User: The target is a bacterial CPXCG motif-containing cysteine-rich protein.

Target sequence: MCDVTFATLETVDTAPVICPSCFEEFHVPLPPLAEVPSEVDYDCEVCCRPMVINFEVEGDDITAFARSIHD

Starting antibody Fv: VH: QVQLQQSGPRLVRPSQTLSLTCAISGDSISGSGQSWSWIRQSPSRGLEWLGRTYYNSKWKNDYAVSVKSRITVNPDTSRNQFTLQLNSVTPEDTALYYCARQVAERYDGRQILRDYWGQGTLVTVSS VL: QSALTQPASVSGSPGQSITISCTGTSSDVRYFRNRNWYQQHPDKAPKVLLYEVKPADSGVSSRFSGSKSGNTASLTISGLQAEDQADYHCSSYAGGHTRVFGGGTKLTVL

The predicted pose of the binder on its target:
Amino acid sequence: MCDVTFATLETVDTAPVICPSCFEEFHVPLPPLAEVPSEVDYDCEVCCRPMVINFEVEGDDITAFARSIHD
Amino acid sequence: QVQLQQSGPRLVRPSQTLSLTCAISGDSISGSGQSWSWIRQSPSRGLEWLGRTYYNSKWKNDYAVSVKSRITVNPDTSRNQFTLQLNSVTPEDTALYYCARQVAERYDGRQILRDYWGQGTLVTVSS
Amino acid sequence: QSALTQPASVSGSPGQSITISCTGTSSDVRYFRNRNWYQQHPDKAPKVLLYEVKPADSGVSSRFSGSKSGNTASLTISGLQAEDQADYHCSSYAGGHTRVFGGGTKLTVL
């Protein structure tokens, strides 16, 4: 298990995603609005398998969606 | 509206294979982001998660350690259903068997998980 | 034998609050992640109430709340009502892309 970091916990907006491999929920930090739409490589925080997270604008909000690397 | 409808025999003899079917209506079994599971329930052991199948570039399976040597969960895309096979059953496999779907959906700007359960099938393993 | 321990039964009177615990082994950190809660009425399939500490959907009454501390997750039902009489199950991610359930708790509303 990784050590806890001093990430800026009080200022980070997050969104839930569902891992496409283990189907467990975890929260990912949202990028700045100016960088959306975008996608990032990410490792599931529960099962450690790699994935891709897509960010899109929906209304005034950023939505996040996890998908398999092979899609 | 997604519905899960179970079928299969309710009595199985020891040493035989228990086979159950879960038919899906309202969505395709082969869509990504979905998991198709079997769970059973008995008075002595409560709920037990047995295993699942899901499509992620190809069909994959995950099985509980306690049954891994005896279980197979198979999709049948042509009939939009999935099956449970549990080999070499004993009276301890007597239980109420549920199929279930978990799906990642977009809701209110978020990806959320939703559960759908079948009605349950009581299977008795007895001579 | 389950890796998650729940009390076999709990009881309370209408209007009271009750708490149901779900404790994993302290030596296996896998059982500290993604603890979910299910309600099951007689002759019905289980219905998910909480994913971790959050309600599963907008239809889950605000009287149901969750918390987690160390290797123990807790379900609290406030303002107990007759229809809350049911079995309650917890589950956890169990490594290897699998899940386990606790033994279940029968709630009796007096």

Model: All structures here, and all verdicts on whether a change strengthens, weakens or preserves binding, are computed rather than measured.

User: Numbering sequentially along each heavy (HC) and light (LC) chain, could HC N56->D cost the binder some of its grip?

Model: No, the predicted grip tightens. This CDR-H2 residue hydrogen-bonds to target S68 both before and after. Aspartate keeps asparagine's size while adding a negative charge, which may make it a better hydrogen-bond acceptor. The replacement enters the working design.

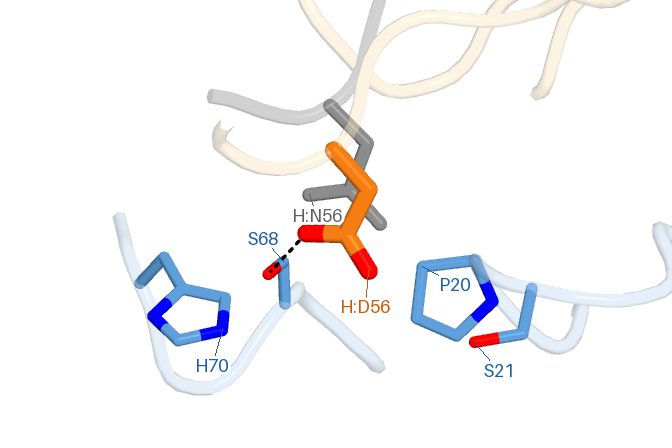
HC N56->D, with the old side chain gray, the new one orange, and target P20, S21, S68 and H70 blue. Dashes in these pictures mark polar contacts in a single prediction; the text counts only contacts that most of the models share.

User: Is HC R52->K harmful or helpful?

Model: Harmful, the prediction suggests. In CDR-H2, arginine rests against target C22 and hydrogen-bonds to its backbone. Lysine bonds to the target S21 backbone instead, while HC Y54 loses its bond to that backbone and LC N34 its bond to target E24. Positive charge alone seems insufficient, so R52 stays.

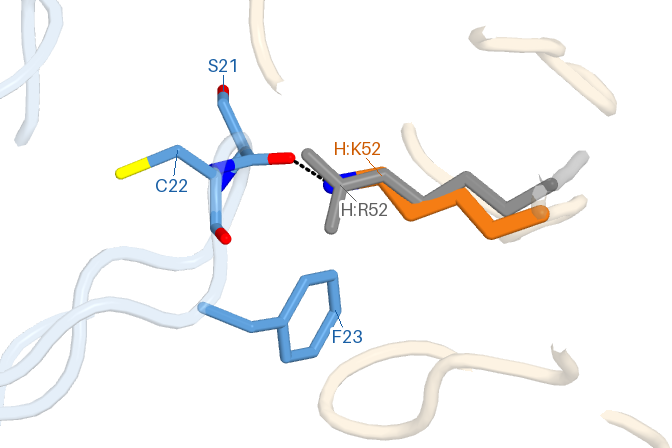
HC R52->K beside target S21, C22 and F23.

User: Does LC R33->M hurt binding?

Model: No, predicted binding is essentially unchanged. The CDR-L1 arginine lies against target V46, whereas methionine meets target P29, V40 and Y42, with the antibody docked differently. Those hydrophobic partners plausibly suit methionine, but bring no net gain, and the working design keeps R33.

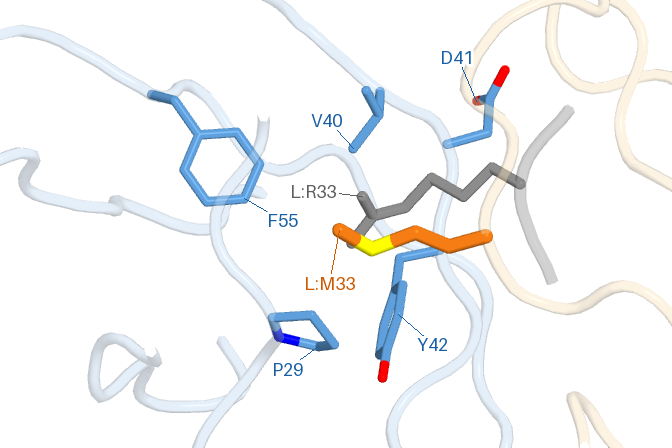
LC R33->M near target P29, V40 and Y42, with the old binder superimposed on the new pose.

User: Could HC Y54->H loosen the binder's hold?

Model: No, the modelled hold gets firmer. The CDR-H2 tyrosine touches target S21 and F23 and hydrogen-bonds to target R49 and the S21 backbone. Histidine keeps only the F23 contact in this round. Its smaller ring may fit more easily, though the contacts do not explain the gain. H54 joins D56 in the working design.

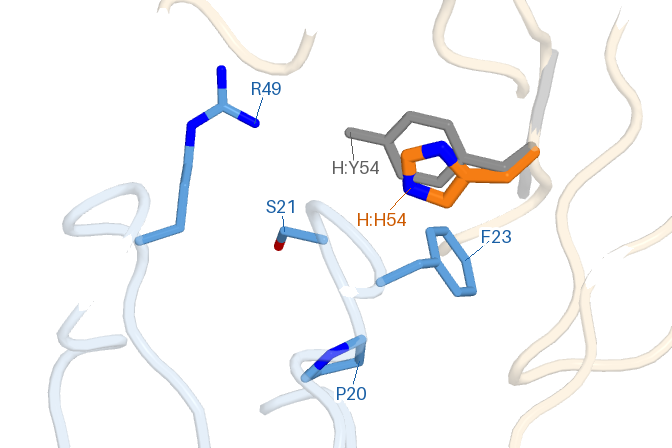
HC Y54->H with target P20, S21, F23 and R49.

User: Is HC L113->Y a help or a hindrance?

Model: A serious hindrance, by the prediction. The CDR-H3 leucine makes a hydrophobic contact with target I18. With tyrosine, the antibody cannot be placed reliably, so its new contacts are unknown. A larger ring with a polar tip may not fit there, and L113 stays.

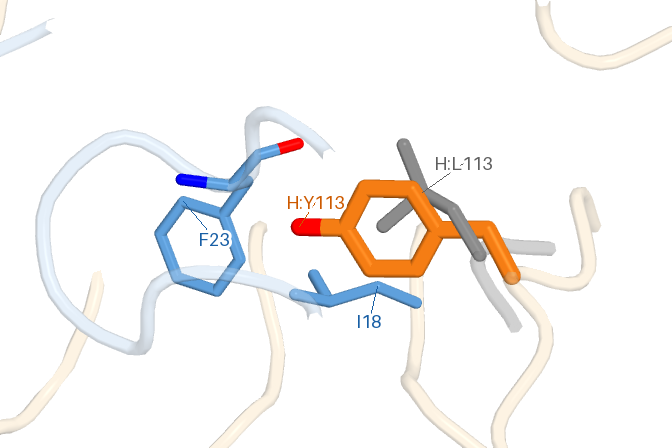
HC L113->Y beside target I18 and F23.

User: Does HC D56->Q hurt binding?

Model: Yes, it hurts predicted binding. In the working design, aspartate hydrogen-bonds to target S68 and H70, despite the like charge of target D71 nearby. Glutamine bonds instead to target S21 and the P20 backbone, touching S21 and S68, and HC R110 loses contact with target P16. The longer side chain seems to trade away better partners, so D56 remains.

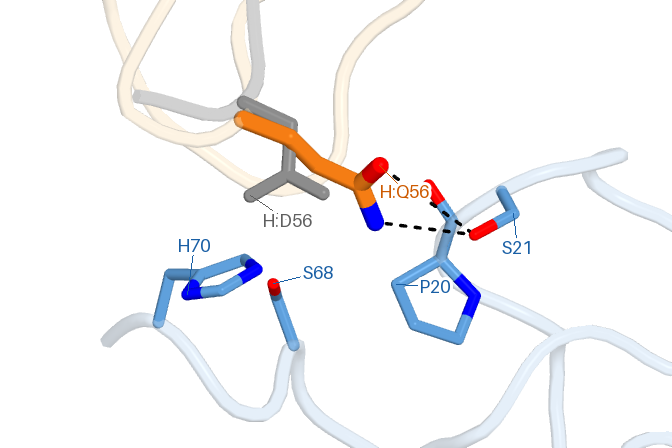
HC D56->Q among target P20, S21, S68 and H70.

User: Could HC Q111->S cost the binder some grip?

Model: Yes, the computed grip loosens greatly. This CDR-H3 glutamine hydrogen-bonds to the backbones of target I18 and A66 while lying against I18 and F65, bridging two strands. The serine variant has no dependable pose. Serine is probably too short to make that bridge, and Q111 is kept.

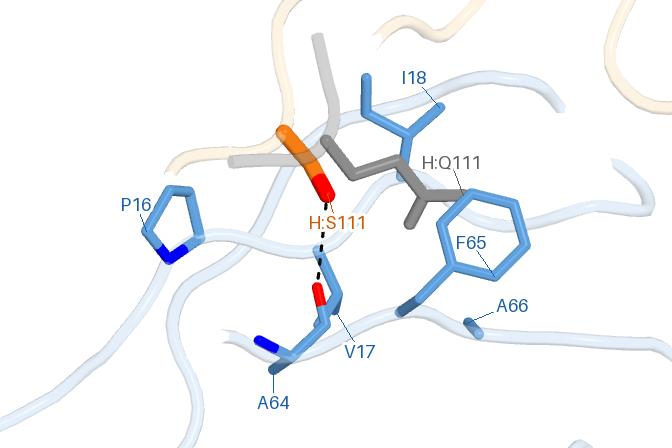
HC Q111->S with target I18, F65, A66 and their neighbours.

User: Is HC D56->R harmful or helpful?

Model: Very harmful, according to the prediction. Aspartate bonds to target S68 and H70, but the arginine complex is too uncertain for its contacts to be read. Length and charge change together, so either could be responsible. The working design keeps D56.

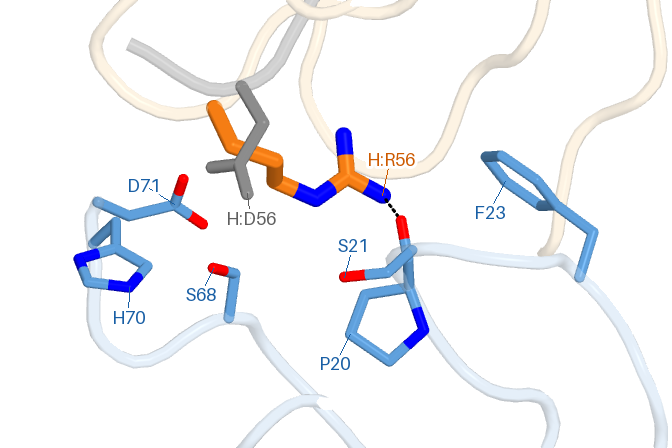
HC D56->R near target S21, S68, H70 and D71.

User: Does LC Y93->M weaken binding?

Model: Yes, predicted binding falls sharply. In CDR-L3, both side chains lie against target E24 and V46, although with methionine LC R33 loses its own V46 contact. That small difference hardly explains so large a drop. Perhaps the rigid ring supports the surrounding loops better than a flexible chain can. Y93 stays.

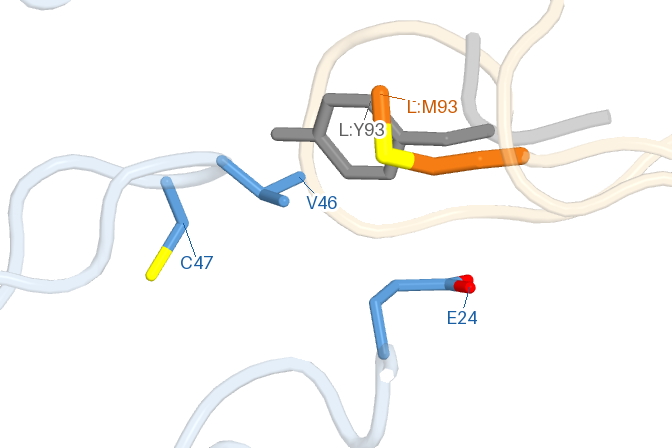
LC Y93->M beside target E24, V46 and C47.

User: Could HC D56->Y loosen the grip on the target?

Model: Yes, the expected grip is far weaker. Tyrosine gives up the bonds to target S68 and H70, leans on target P20 and S68, and bonds to the target P50 backbone. Hydrogen bonds also appear from HC S32 to target D71 and from HC H54 to the target S21 backbone. These additions apparently cannot substitute for a short, acidic side chain, so D56 is retained.

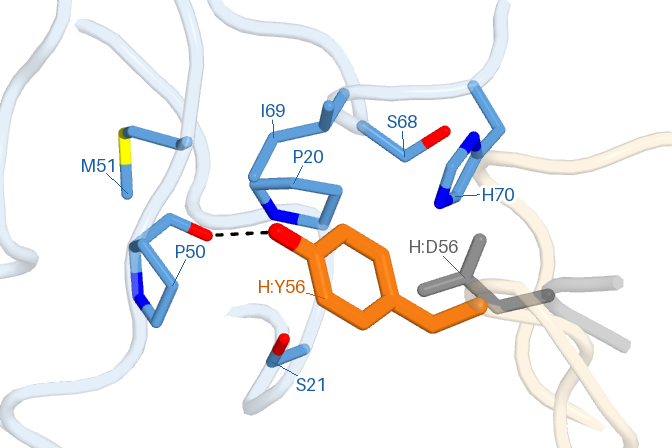
HC D56->Y among target P20, P50, S68 and H70.

User: Is HC G109->Y helpful or harmful?

Model: Severely harmful, as modelled. The CDR-H3 glycine only grazes target E58, T63 and F65. Tyrosine finds no consistent contact, and the antibody shifts on the target. The loop may need glycine's small size or backbone freedom, and G109 stays.

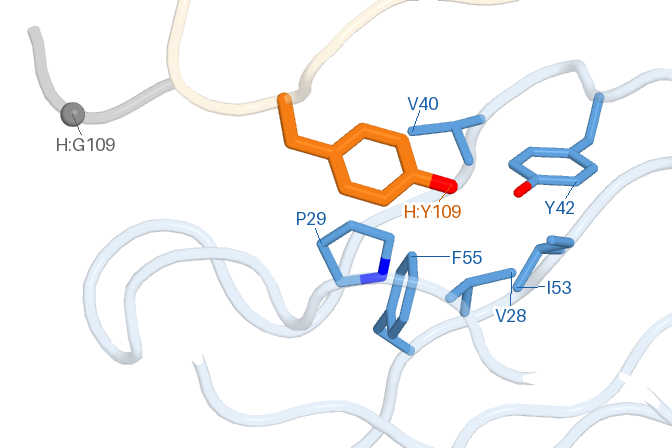
HC G109->Y with target P29, V40, Y42 and F55, the old binder overlaid on the new pose.

User: Does HC G109->Q hurt binding?

Model: Yes, it is predicted to hurt badly. Glycine's light touch on target E58, T63 and F65 gives way to a complex with no trustworthy arrangement. Since both an aromatic and a flexible polar replacement fare poorly, the loss of glycine itself may be the trouble. The working design is unchanged.

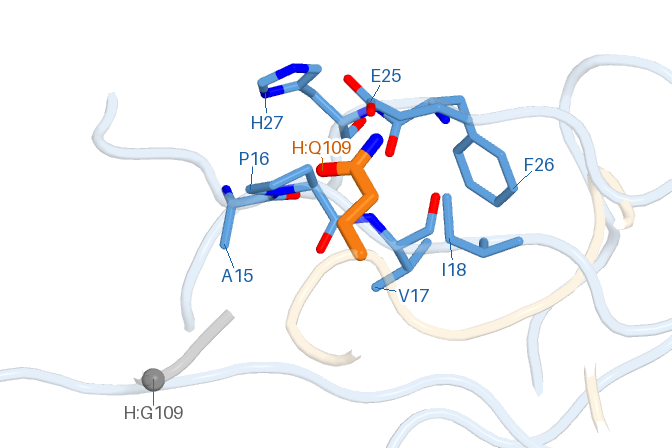
HC G109->Q near target P16, I18, E25 and H27, with the variant superimposed on the earlier design's pose.

User: Could HC S35->A cost the binder some of its hold?

Model: No, the predicted hold tightens. This CDR-H1 position sits against target F23 either way. Removing the hydroxyl leaves a small nonpolar side chain, probably a better neighbour for a phenyl ring. A35 joins H54 and D56 in the working design.

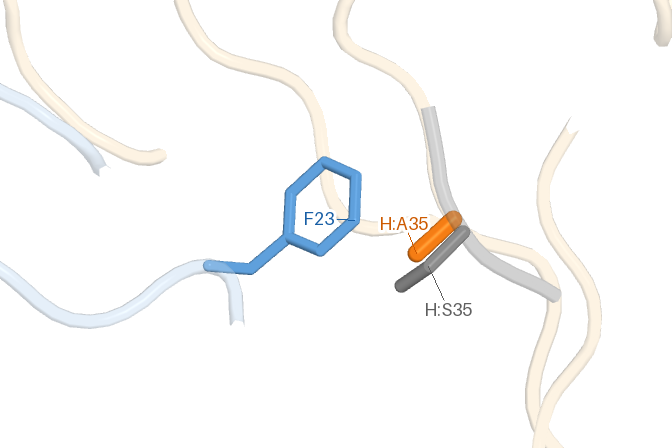
HC S35->A beside target F23.

User: Is HC Q102->R harmful or helpful?

Model: Harmful, going by the prediction. The CDR-H3 glutamine just brushes target F23. Arginine presses against it, and LC N34 gains a contact with target E24, so the contacts alone do not account for the decline. Burying a charge at this hydrophobic spot may be costly. Q102 stays.

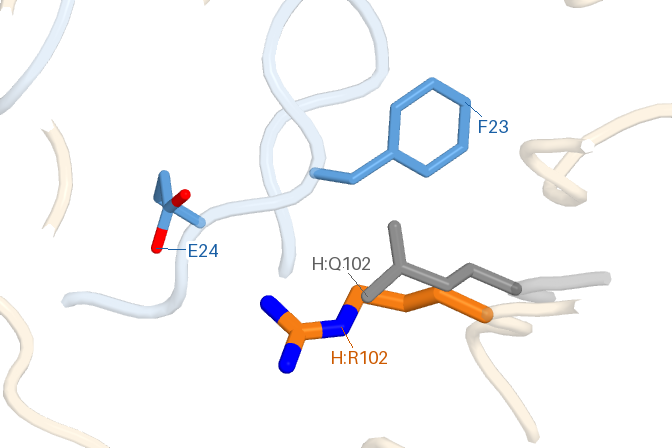
HC Q102->R with target F23 and E24.

User: Does HC I112->V impair binding?

Model: No, computed binding stays about the same. Either residue at this CDR-H3 position only skims target I18, so isoleucine's extra carbon seems to contribute little. The working design keeps I112.

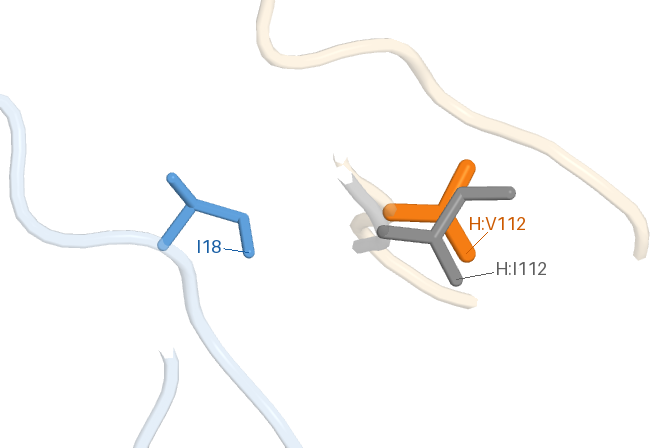
HC I112->V near target I18.

User: Could LC N34->K cost the binder some grip?

Model: Yes, the modelled grip loosens. The CDR-L1 asparagine hydrogen-bonds to target E24 and the E25 backbone. Lysine keeps the backbone bond but loses the one to E24 and touches target V46, whose backbone gains a bond from LC R33. Despite its acidic neighbours, lysine forms no salt bridge, suggesting that placement matters more than charge here. N34 remains.

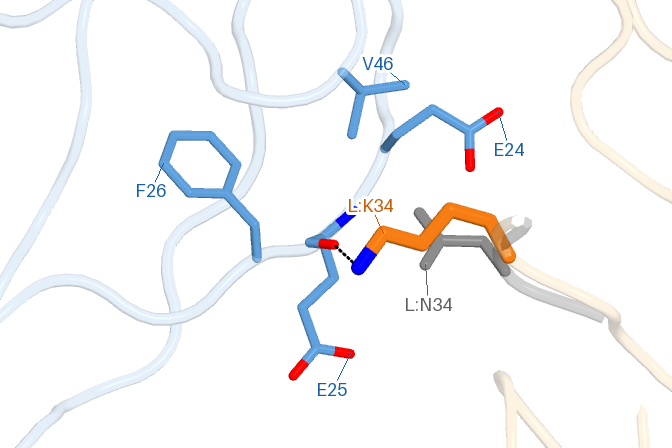
LC N34->K among target E24, E25, F26 and V46.

User: Which design comes out best overall?

Model: The working design carrying HC S35->A, Y54->H and N56->D. It is predicted to bind far better than the starting antibody, with moderate confidence in the modelled interface.

Its sequence: VH: QVQLQQSGPRLVRPSQTLSLTCAISGDSISGSGQAWSWIRQSPSRGLEWLGRTHYDSKWKNDYAVSVKSRITVNPDTSRNQFTLQLNSVTPEDTALYYCARQVAERYDGRQILRDYWGQGTLVTVSS VL: QSALTQPASVSGSPGQSITISCTGTSSDVRYFRNRNWYQQHPDKAPKVLLYEVKPADSGVSSRFSGSKSGNTASLTISGLQAEDQADYHCSSYAGGHTRVFGGGTKLTVL

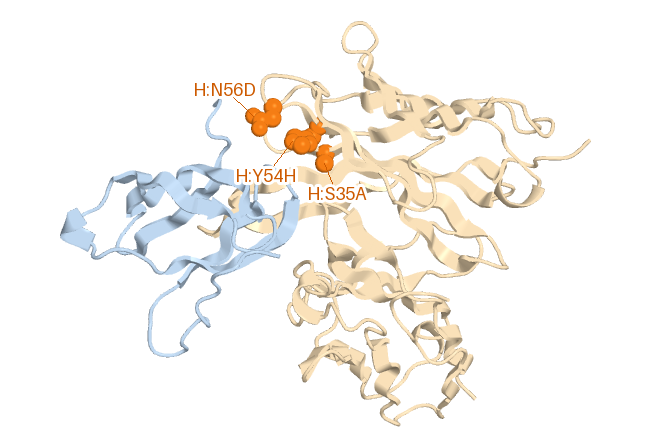
The whole final complex, with the target pale blue, the binder pale orange and the side chains that differ from the start as orange spheres.

User: What does this target want from a binder?

Model: The predictions favor a CDR-H3 that fits closely over target I18 and F65, with HC Q111 long enough to bond to two strand backbones, an aliphatic HC L113, and glycine at HC 109. Around target F23, they prefer the small nonpolar HC A35 and the compact ring of HC H54. They also favor HC R52 at the target C22 backbone and the short, acidic HC D56 facing target S68 and H70.

On the light chain, they favor the aromatic LC Y93 against target E24 and V46, and the short amide of LC N34 bonding to target E24 and E25. The final model also pairs HC R106 with target E56, LC K54 with target E25 and LC R99 with target E24, though no round tests these salt bridges.

LC 33 tolerates methionine, albeit in another pose, and HC 112 tolerates valine. The predictions argue against larger side chains at HC 56, 109 and 113, shortening HC Q111, removing the ring of LC Y93, lysine at HC 52 or LC 34, and arginine at HC 102. Although the target is acidic, they reward close fit and well-placed hydrogen bonds over added positive charge or extra contacts.